# Nanobody variants against a YCII-related protein

A tryptophan sits among methionines on a helix of the target, a YCII-related domain-containing protein from Actinomycetota. Nearby strands and a proline-rich loop complete the site. All structures and outcomes here come from a structure prediction model, and none has been tested experimentally.

Target: MQYMILIHSEPMEGPNPGAPGFEEMMAPWMAFNQKLVDGGHMVTAAQLQGTETATTIRRASGGTDTVVDGPFAETKEHLGGIYLVEAKDLDEALALAAAVPIQAGSLEVRPVVPS

Starting nanobody: QVQLVESGGGLVQPGGSLRLSCAASGFSIKYFLLTWVRQAPGKGPEWIADISPNGRINRDDSTKGRFTISRDNAKNTLYLQMTSLKPEDTALYYCTAKLDVFFGARKPYDYRGPGTQVTVSS

A model of the two together, with the target as the first chain:
């Protein structure tokens, strides 16, 4: 069964590629991604750019659209990306989500409607 | 001084082979999704193949049996082995490096080389 893991966090600036500390920052993410692949759990993943690049279309009843700059939600924790995973049940999906190597934020797990 | 530099292009006869290289400097390719893209004159860019940090390969079906992507992290280099070349393969070939999924930073690290010309002349 497929589950979406939604990663909500505040943006954190880390070292750029080629700068000191970059390898130490990236190694946990590479290890996590590899574990998902090796366990047959990885379906897809996507990282979003910062909310300064967001645009929102708001649709009113009757089909009228309003286009505004910025994300839908005005909170400190913003959607930063997703993992789509294959897991046998919610307990396994939660165990996978718990291993995501963020320092702070929220890891929201929701089952995907079966096709 | 982050840089990608392609090499190995040139003039080749139909049915011939070339090996393209994309050498990175100023950063390690280890954590990057690496991609080969080609662009013929007057056309938009055409994705050919990519290879993830963990070695997963995706390839365009039209070149799948003729083109092979590989990476050598120790040499910090991406390769494209091309065989059975056709005149329609004539294009500028360039590589890109995009940072693998990392939710700690919210800006793209997306690097591109200037490309190497491949010309297949009948």
């Amino acid at each position: 069964m497929q589950y979406m893991i939604l990663i909500h966090s505040e943006p954190m600036e880390g070292p750029n590629p080629g700068a000191p500390g970059f390898e130490e920052m990236m190694a946990p993410w590479m290890a996590f991604n590899q574990k998902l692949v090796d366990g047959g759990h990885m379906v897809t993943a996507a990282q979003l750019q910062g909310t300064e690049t967001a645009t929102t279309i708001r649709r009113a009843s009757g089909g009228t659209d309003t286009v505004v700059d910025g994300p839908f939600a005005e909170t400190k924790e913003h959607l930063g990306g997703i993992y789509l995973v294959e897991a046998k049940d919610l307990d396994e999906a939660l165990a996978l989500a718990a291993a995501v190597p963020i320092q702070a934020g929220s890891l929201e797990v929701r089952p995907v409607v079966p096709s | 001084q982050v840089q990608l530099v392609e090499s190995g292009g040139g003039l080749v006869q139909p049915g011939g082979s070339l090996r393209l290289s994309c050498a990175a400097s100023g950063f390690s390719i280890k954590y990057f999704l690496l991609t080969w893209v080609r662009q013929a004159p007057g056309k938009g860019p055409e994705w050919i193949a990519d290879i993830s940090p963990n070695g997963r390969i995706n390839r365009d079906d039209s070149t799948k049996g003729r083109f092979t992507i590989s990476r050598d992290n120790a040499k910090n280099t991406l390769y494209l082995q091309m065989t059975s070349l056709k005149p329609e393969d004539t294009a500028l070939y360039y590589c890109t490096a995009k940072l693998d999924v990392f939710f700690g930073a919210r800006k793209p690290y997306d690097y591109r080389g200037p490309g190497t010309q491949v010309t297949v002349s009948s």

Numbering is sequential along each chain, with no antibody scheme. Each round makes one change to the template, the best binder so far.

## Round 1: Val101Tyr

Binder Val101, in CDR3, touches target Ala45. How does a much larger tyrosine fare?

It is expected to hurt. The ring lies against target Met26, Trp29, Met30 and Asn33, while binder Phe102 loses its backbone hydrogen bond to target Gln47. The bulk probably displaces the loop.

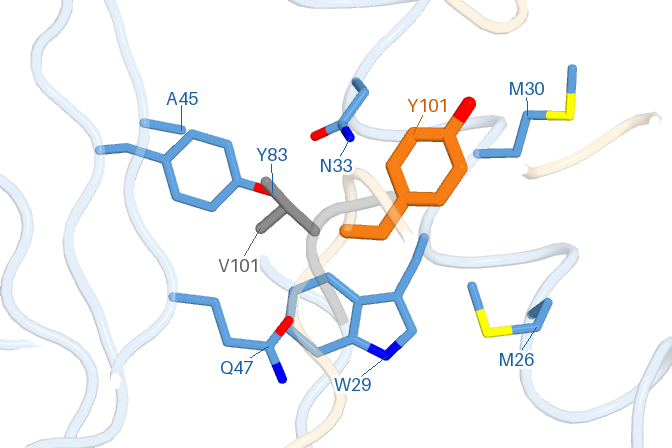
Val101Tyr near target Trp29 and Ala45, with the old side chain gray, the new one orange and target residues blue. Dashes in these pictures mark polar contacts in a single prediction; the text follows the consensus of the predictions, so the two can differ.

## Round 2: Phe103His

Phe103 in CDR3 fills a pocket lined by target residues including Ile7, Trp29, Gly81 and Tyr83. What does a smaller, polar ring do?

The change is predicted to improve binding and enters the template. Histidine hydrogen-bonds to target Tyr83 and pairs backbones with Gly81, suggesting that it suits the pocket's polar groups.

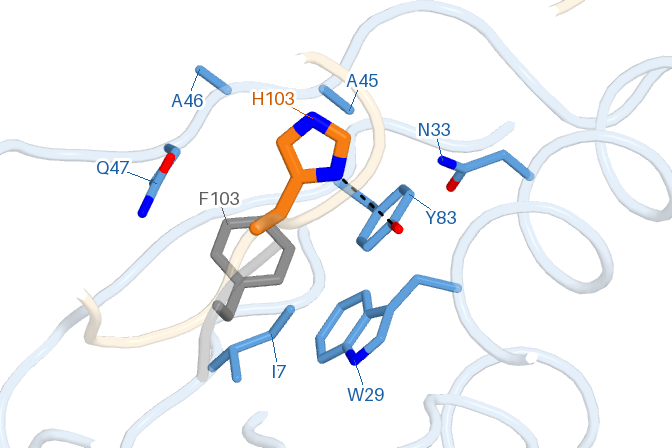
Phe103His with target Ile7, Trp29 and Tyr83.

## Round 3: Tyr31Gln

In CDR1, Tyr31 hydrogen-bonds to target Glu23 and covers Met26, Ala27 and Met30. What follows from substituting glutamine?

The variant is a far poorer predicted binder and cannot be placed reliably. Glutamine can hydrogen-bond, but presumably cannot replace the ring's broad contact with the helix.

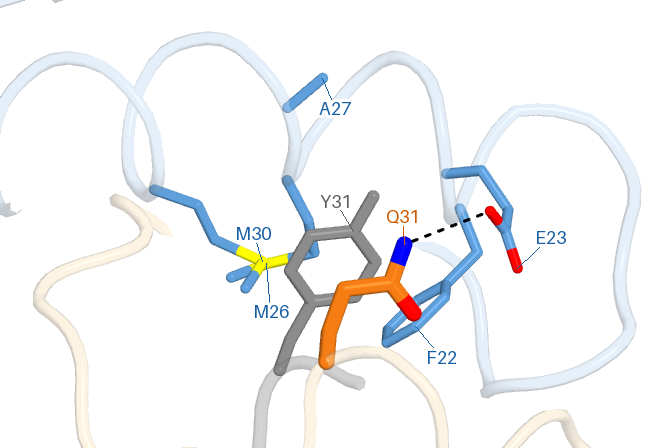
Tyr31Gln with target Glu23, Met26 and Met30.

## Round 4: His103Tyr

Binder His103 rests on the target's strands, hydrogen-bonded to Gly81 and Tyr83. How does tyrosine compare?

It is inferior by the score. Both bonds disappear, and the residue instead meets target Met25, Met26 and Trp29 while staying beside Gln47. It may be too long to sit as histidine does.

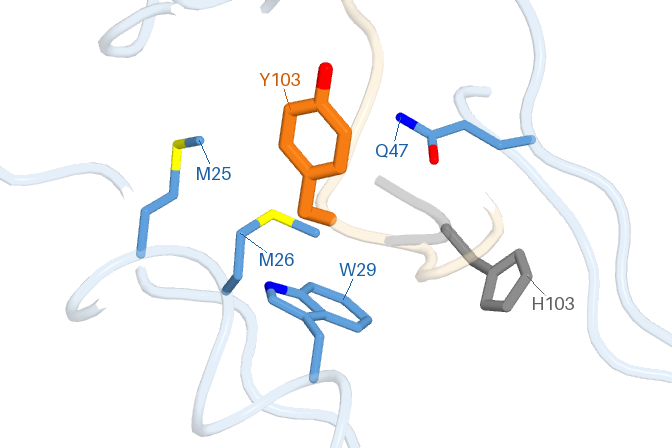
His103Tyr near target Met26 and Trp29, with the old binder overlaid on the new pose.

## Round 5: Arg106Tyr

Arg106 in CDR3 touches target Gly14 and Met25 and hydrogen-bonds to the Pro15 backbone, while its own backbone bonds to Gln47. What happens with tyrosine?

The change is predicted to be deleterious. Tyr106 forms hydrogen bonds with target Ser9 and Met12, but the binder shifts and its Val101 loses a backbone bond to target Asn33. Accommodating the ring may cost more than the new bonds return.

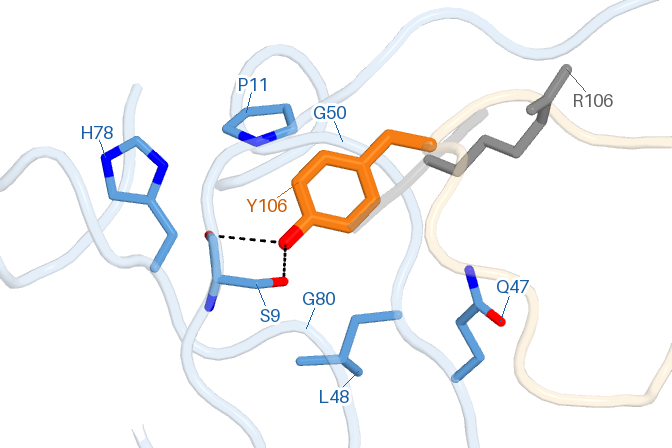
Arg106Tyr with target Ser9, Pro11 and Gln47.

## Round 6: Phe102Pro

Phe102 in CDR3 contacts target Met12, Met26 and Trp29. What is the effect of proline?

It is expected to hurt greatly, and no dependable pose emerges. Losing the aromatic surface and constraining the backbone could both contribute.

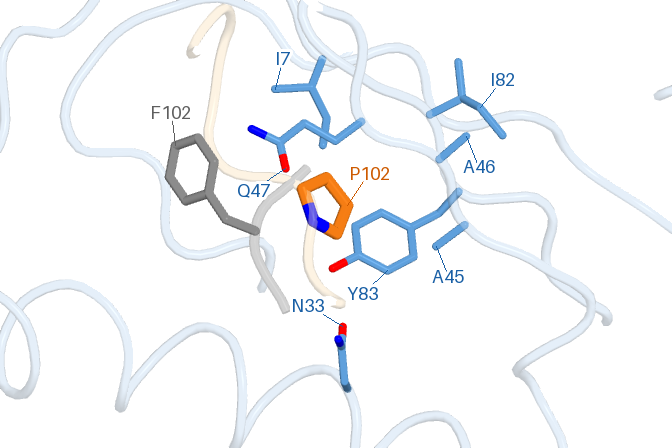
Phe102Pro with target Ile7, Gln47 and Tyr83.

## Round 7: Tyr109Leu

Tyr109 in CDR3 lies against target Asn16 and Pro17, hydrogen-bonding to the former. How does leucine perform?

It is predicted to impair binding severely. Leucine keeps only the Pro17 contact, and the binder shifts. Its branched shape may fit poorly where a flat ring meets this loop.

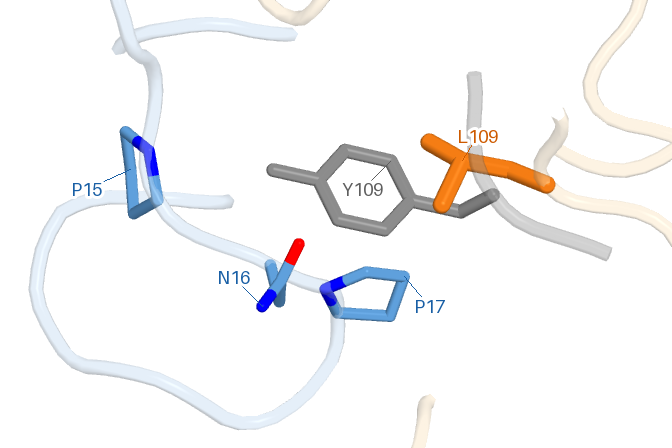
Tyr109Leu with target Pro15, Asn16 and Pro17.

## Round 8: Phe32Pro

Phe32 in CDR1 also touches target Pro17. What does proline do here?

The result is far inferior by the score, with no trustworthy placement. Proline removes an aromatic partner for Pro17 and may distort CDR1.

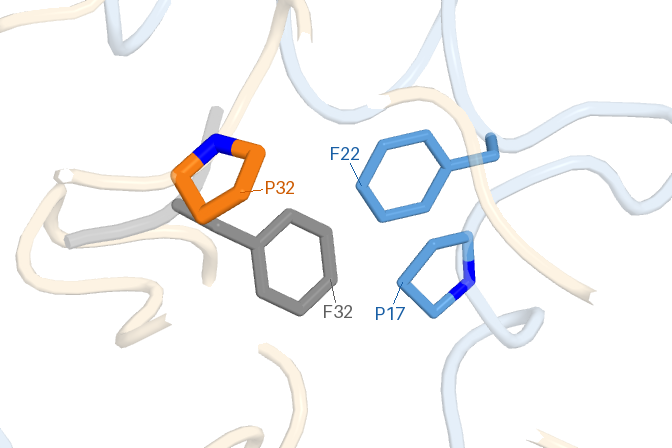
Phe32Pro with target Pro17 and Phe22.

## Round 9: Tyr109Ala

Binder Tyr109 still spans target Asn16 and Pro17. What if it shrinks to alanine?

This is expected to hurt, though less than leucine. Ala109 touches only Pro17, and binder His103 loses its backbone bond to target Gly81. Alanine perhaps sacrifices the ring's packing without adding an awkward branch.

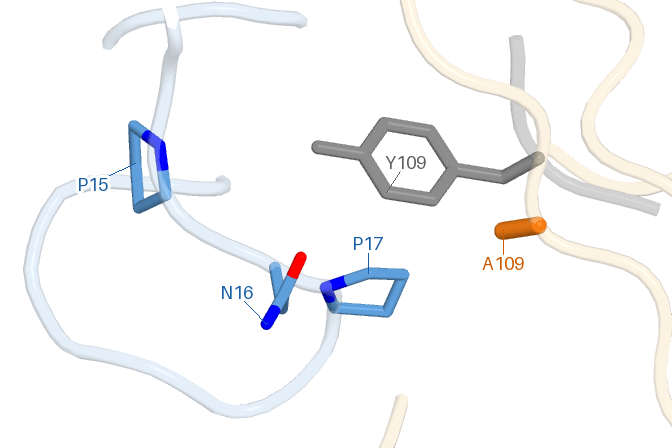
Tyr109Ala with target Asn16 and Pro17.

## Round 10: Asn54Leu

Asn54 in CDR2 only grazes target Gln34 and Val37. How does a nonpolar residue of similar size fare?

Leucine gives a better predicted binder and joins His103 in the template. It settles against target Met30, Asn33 and Gln34. Covering this helix surface apparently outweighs a lost salt bridge between binder Lys30 and target Glu23.

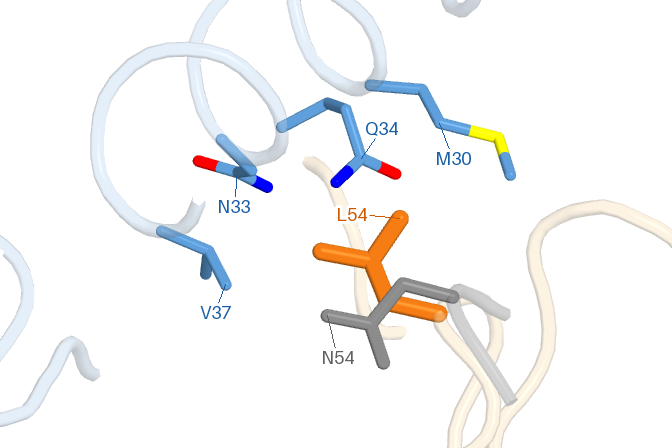
Asn54Leu with target Met30, Asn33 and Gln34.

## Round 11: Arg106Gly

In this template, Arg106 merely brushes target Gln47. What comes of removing its side chain?

The change is predicted to be beneficial and is carried forward. Glycine makes only glancing contact with target Gln47, Leu48 and Gln49, so contacts do not explain the gain. Backbone freedom might.

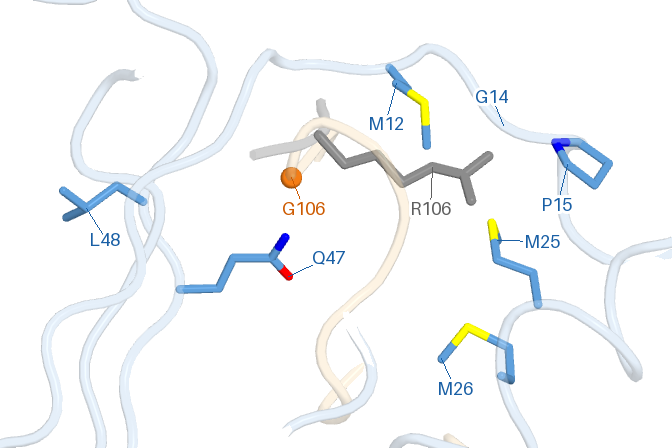
Arg106Gly with target Met12, Gln47 and Leu48.

## Round 12: Phe102Leu

Binder Phe102 now occupies the pocket formed by target Ile7, Trp29, Ala45, Ala46, Gln47, Gly81 and Tyr83. How does leucine compare?

It makes a much poorer predicted binder. Only the Trp29 and Gln47 contacts survive, and binder Ala105 loses its backbone hydrogen bond to target Met12. Hydrophobicity seems insufficient without the ring's reach.

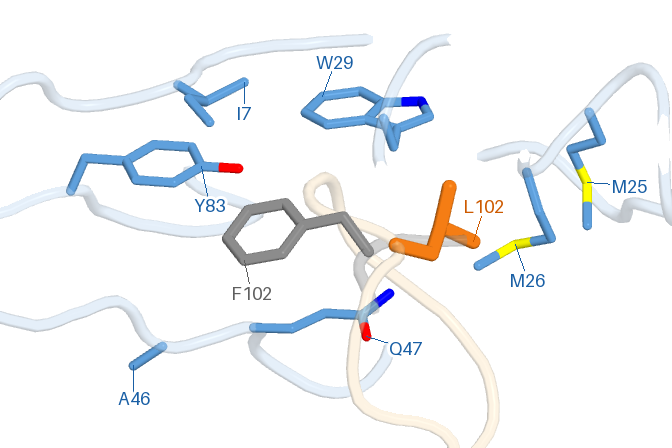
Phe102Leu with target Ile7, Trp29 and Tyr83.

## Round 13: Tyr109Phe

Binder Tyr109 hydrogen-bonds to target Asn16 and leans on Pro17. What happens without its hydroxyl?

The change is predicted to be neutral, and the template keeps tyrosine. Phenylalanine touches both residues without the hydrogen bond, suggesting that the ring matters most.

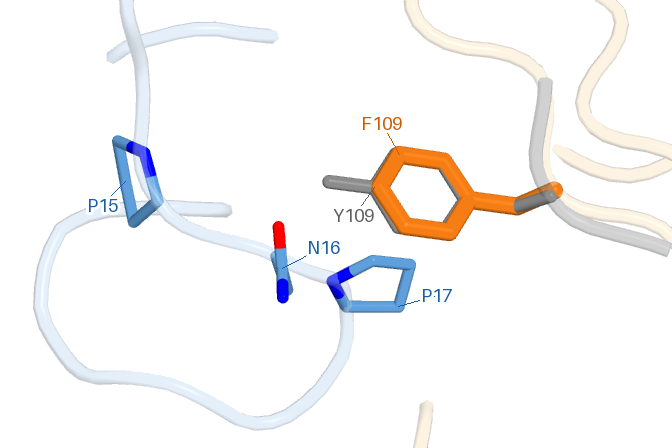
Tyr109Phe with target Asn16 and Pro17.

## Round 14: Lys30Trp

Lys30 in CDR1 makes only faint contact with target Glu23 and Met30. What does tryptophan bring?

It is predicted to be strongly deleterious. The indole rests on target Met30, and binder Tyr31 gains contact with target Phe22. These contacts leave the loss unexplained, though removing a positive charge near Glu23 may matter.

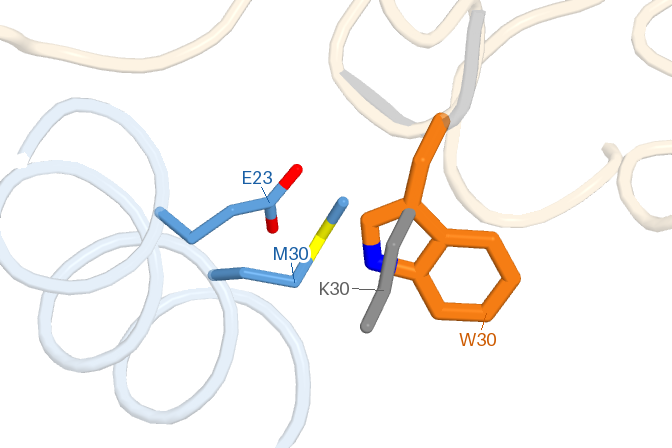
Lys30Trp with target Glu23 and Met30.

## Round 15: Phe102Pro

With binder Phe102 seated between target Trp29 and the strands, how does proline fare in this template?

Again it is far inferior by the score. Proline reaches only target Trp29, Gln47 and Tyr83, probably underfilling the pocket, and binder Ala105 loses its bond to target Met12.

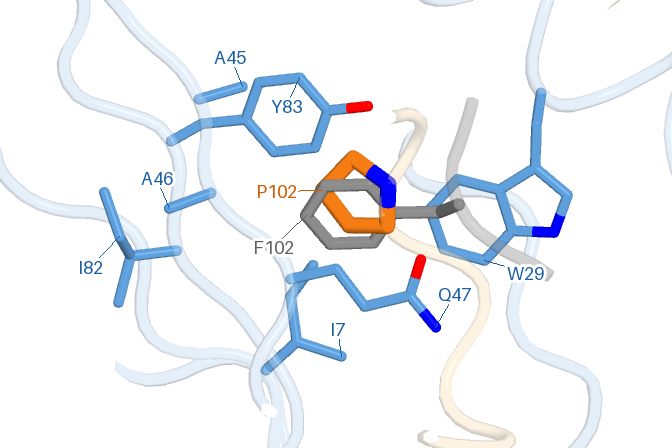
Phe102Pro with target Trp29, Gln47 and Tyr83.

## Round 16: Val101Trp

Binder Val101 now sits against target Met26, Trp29 and Met30. What is the effect of tryptophan?

It is expected to hurt badly. The indole keeps those contacts and adds Asn33. Binder Gly106 gains a backbone bond to target Gly50 as binder Ala105 loses its bond to target Met12, so the bulk may be rearranging CDR3.

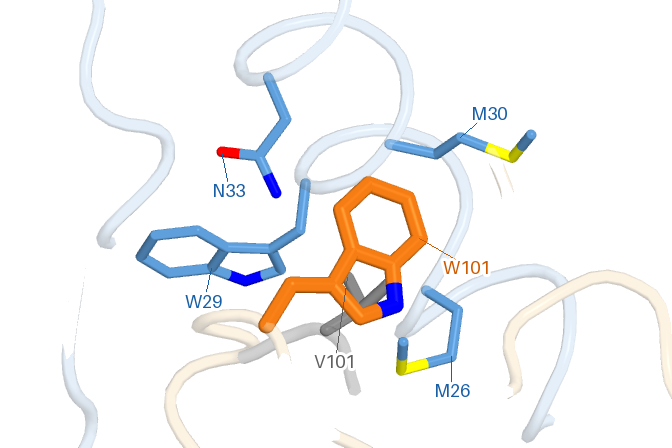
Val101Trp with target Met26, Trp29, Met30 and Asn33.

## Round 17: Tyr111Glu

Tyr111 in CDR3 rests on target Pro17. How does glutamate perform?

The change is predicted to impair binding sharply. Glu111 finds no lasting contact, and binder Ala105 loses its bond to target Met12, although binder Lys107 gains one to target Asn16. A carboxylate is probably a poor partner for proline's nonpolar ring.

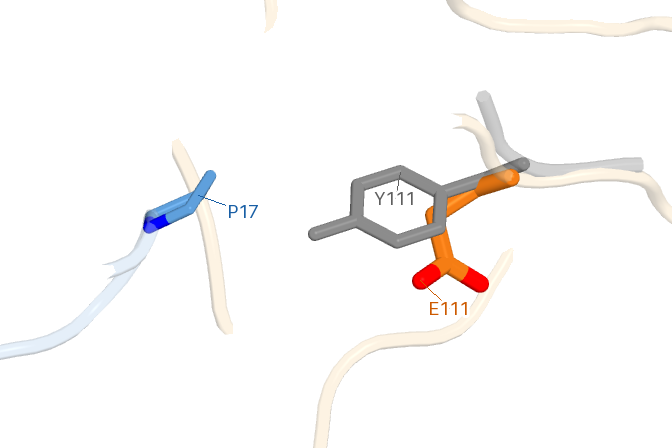
Tyr111Glu with target Pro17.

## Round 18: Val101Gln

Binder Val101 still contacts target Met26, Trp29 and Met30. What happens with a longer, polar side chain?

Glutamine yields a far poorer predicted binder. It leaves that patch and only skims target Asn33 and Ala45, while binder Ala105 again loses its bond. The amide likely suits this greasy surface poorly.

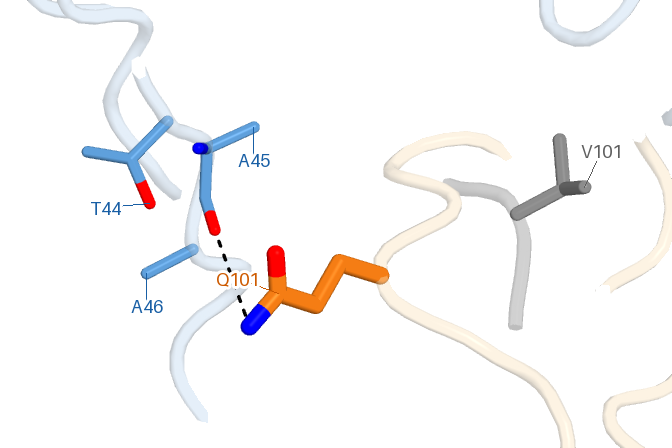
Val101Gln near target Thr44, Ala45 and Ala46, with the old binder overlaid on the new pose.

## Phe103His/Asn54Leu/Arg106Gly

The best design carries Phe103His/Asn54Leu/Arg106Gly. It is a far better predicted binder than the start, with a confidently modelled interface.

Final nanobody: QVQLVESGGGLVQPGGSLRLSCAASGFSIKYFLLTWVRQAPGKGPEWIADISPLGRINRDDSTKGRFTISRDNAKNTLYLQMTSLKPEDTALYYCTAKLDVFHGAGKPYDYRGPGTQVTVSS

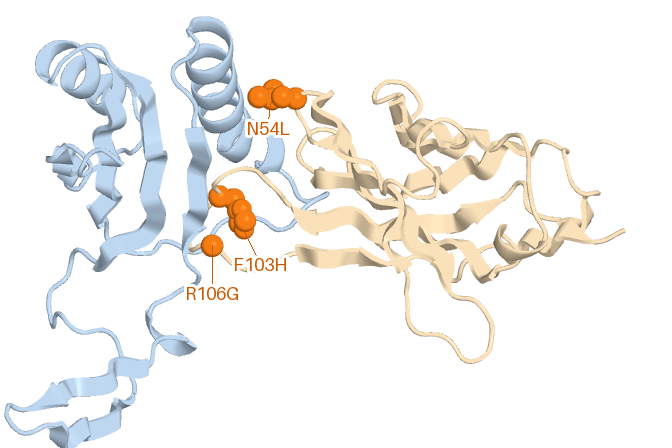
The final complex, with the target pale blue, the binder pale orange and side chains that differ from the start as orange spheres.

## What this target wants

The predictions favor phenylalanine at binder position 102, filling the pocket between target Trp29 and the strands. Histidine is preferred at 103, where it finally touches target Met26 and bonds through its backbone to Gln47. Glycine is favored at 106, and binder Ala105 pairs backbones with target Met12, a bond that many poorer variants lose.

Along the target's methionine-rich helix, the predictions favor binder Tyr31, a nonpolar Leu54 and a compact Val101. Around target Pro17 they favor aromatic rings at binder positions 32, 109 and 111, with either tyrosine or phenylalanine at 109.

They disfavor bulky or polar replacements at 101, leucine or proline at 102, tyrosine at 103 or 106, tryptophan at 30, and removing the rings at 31, 32, 109 or 111.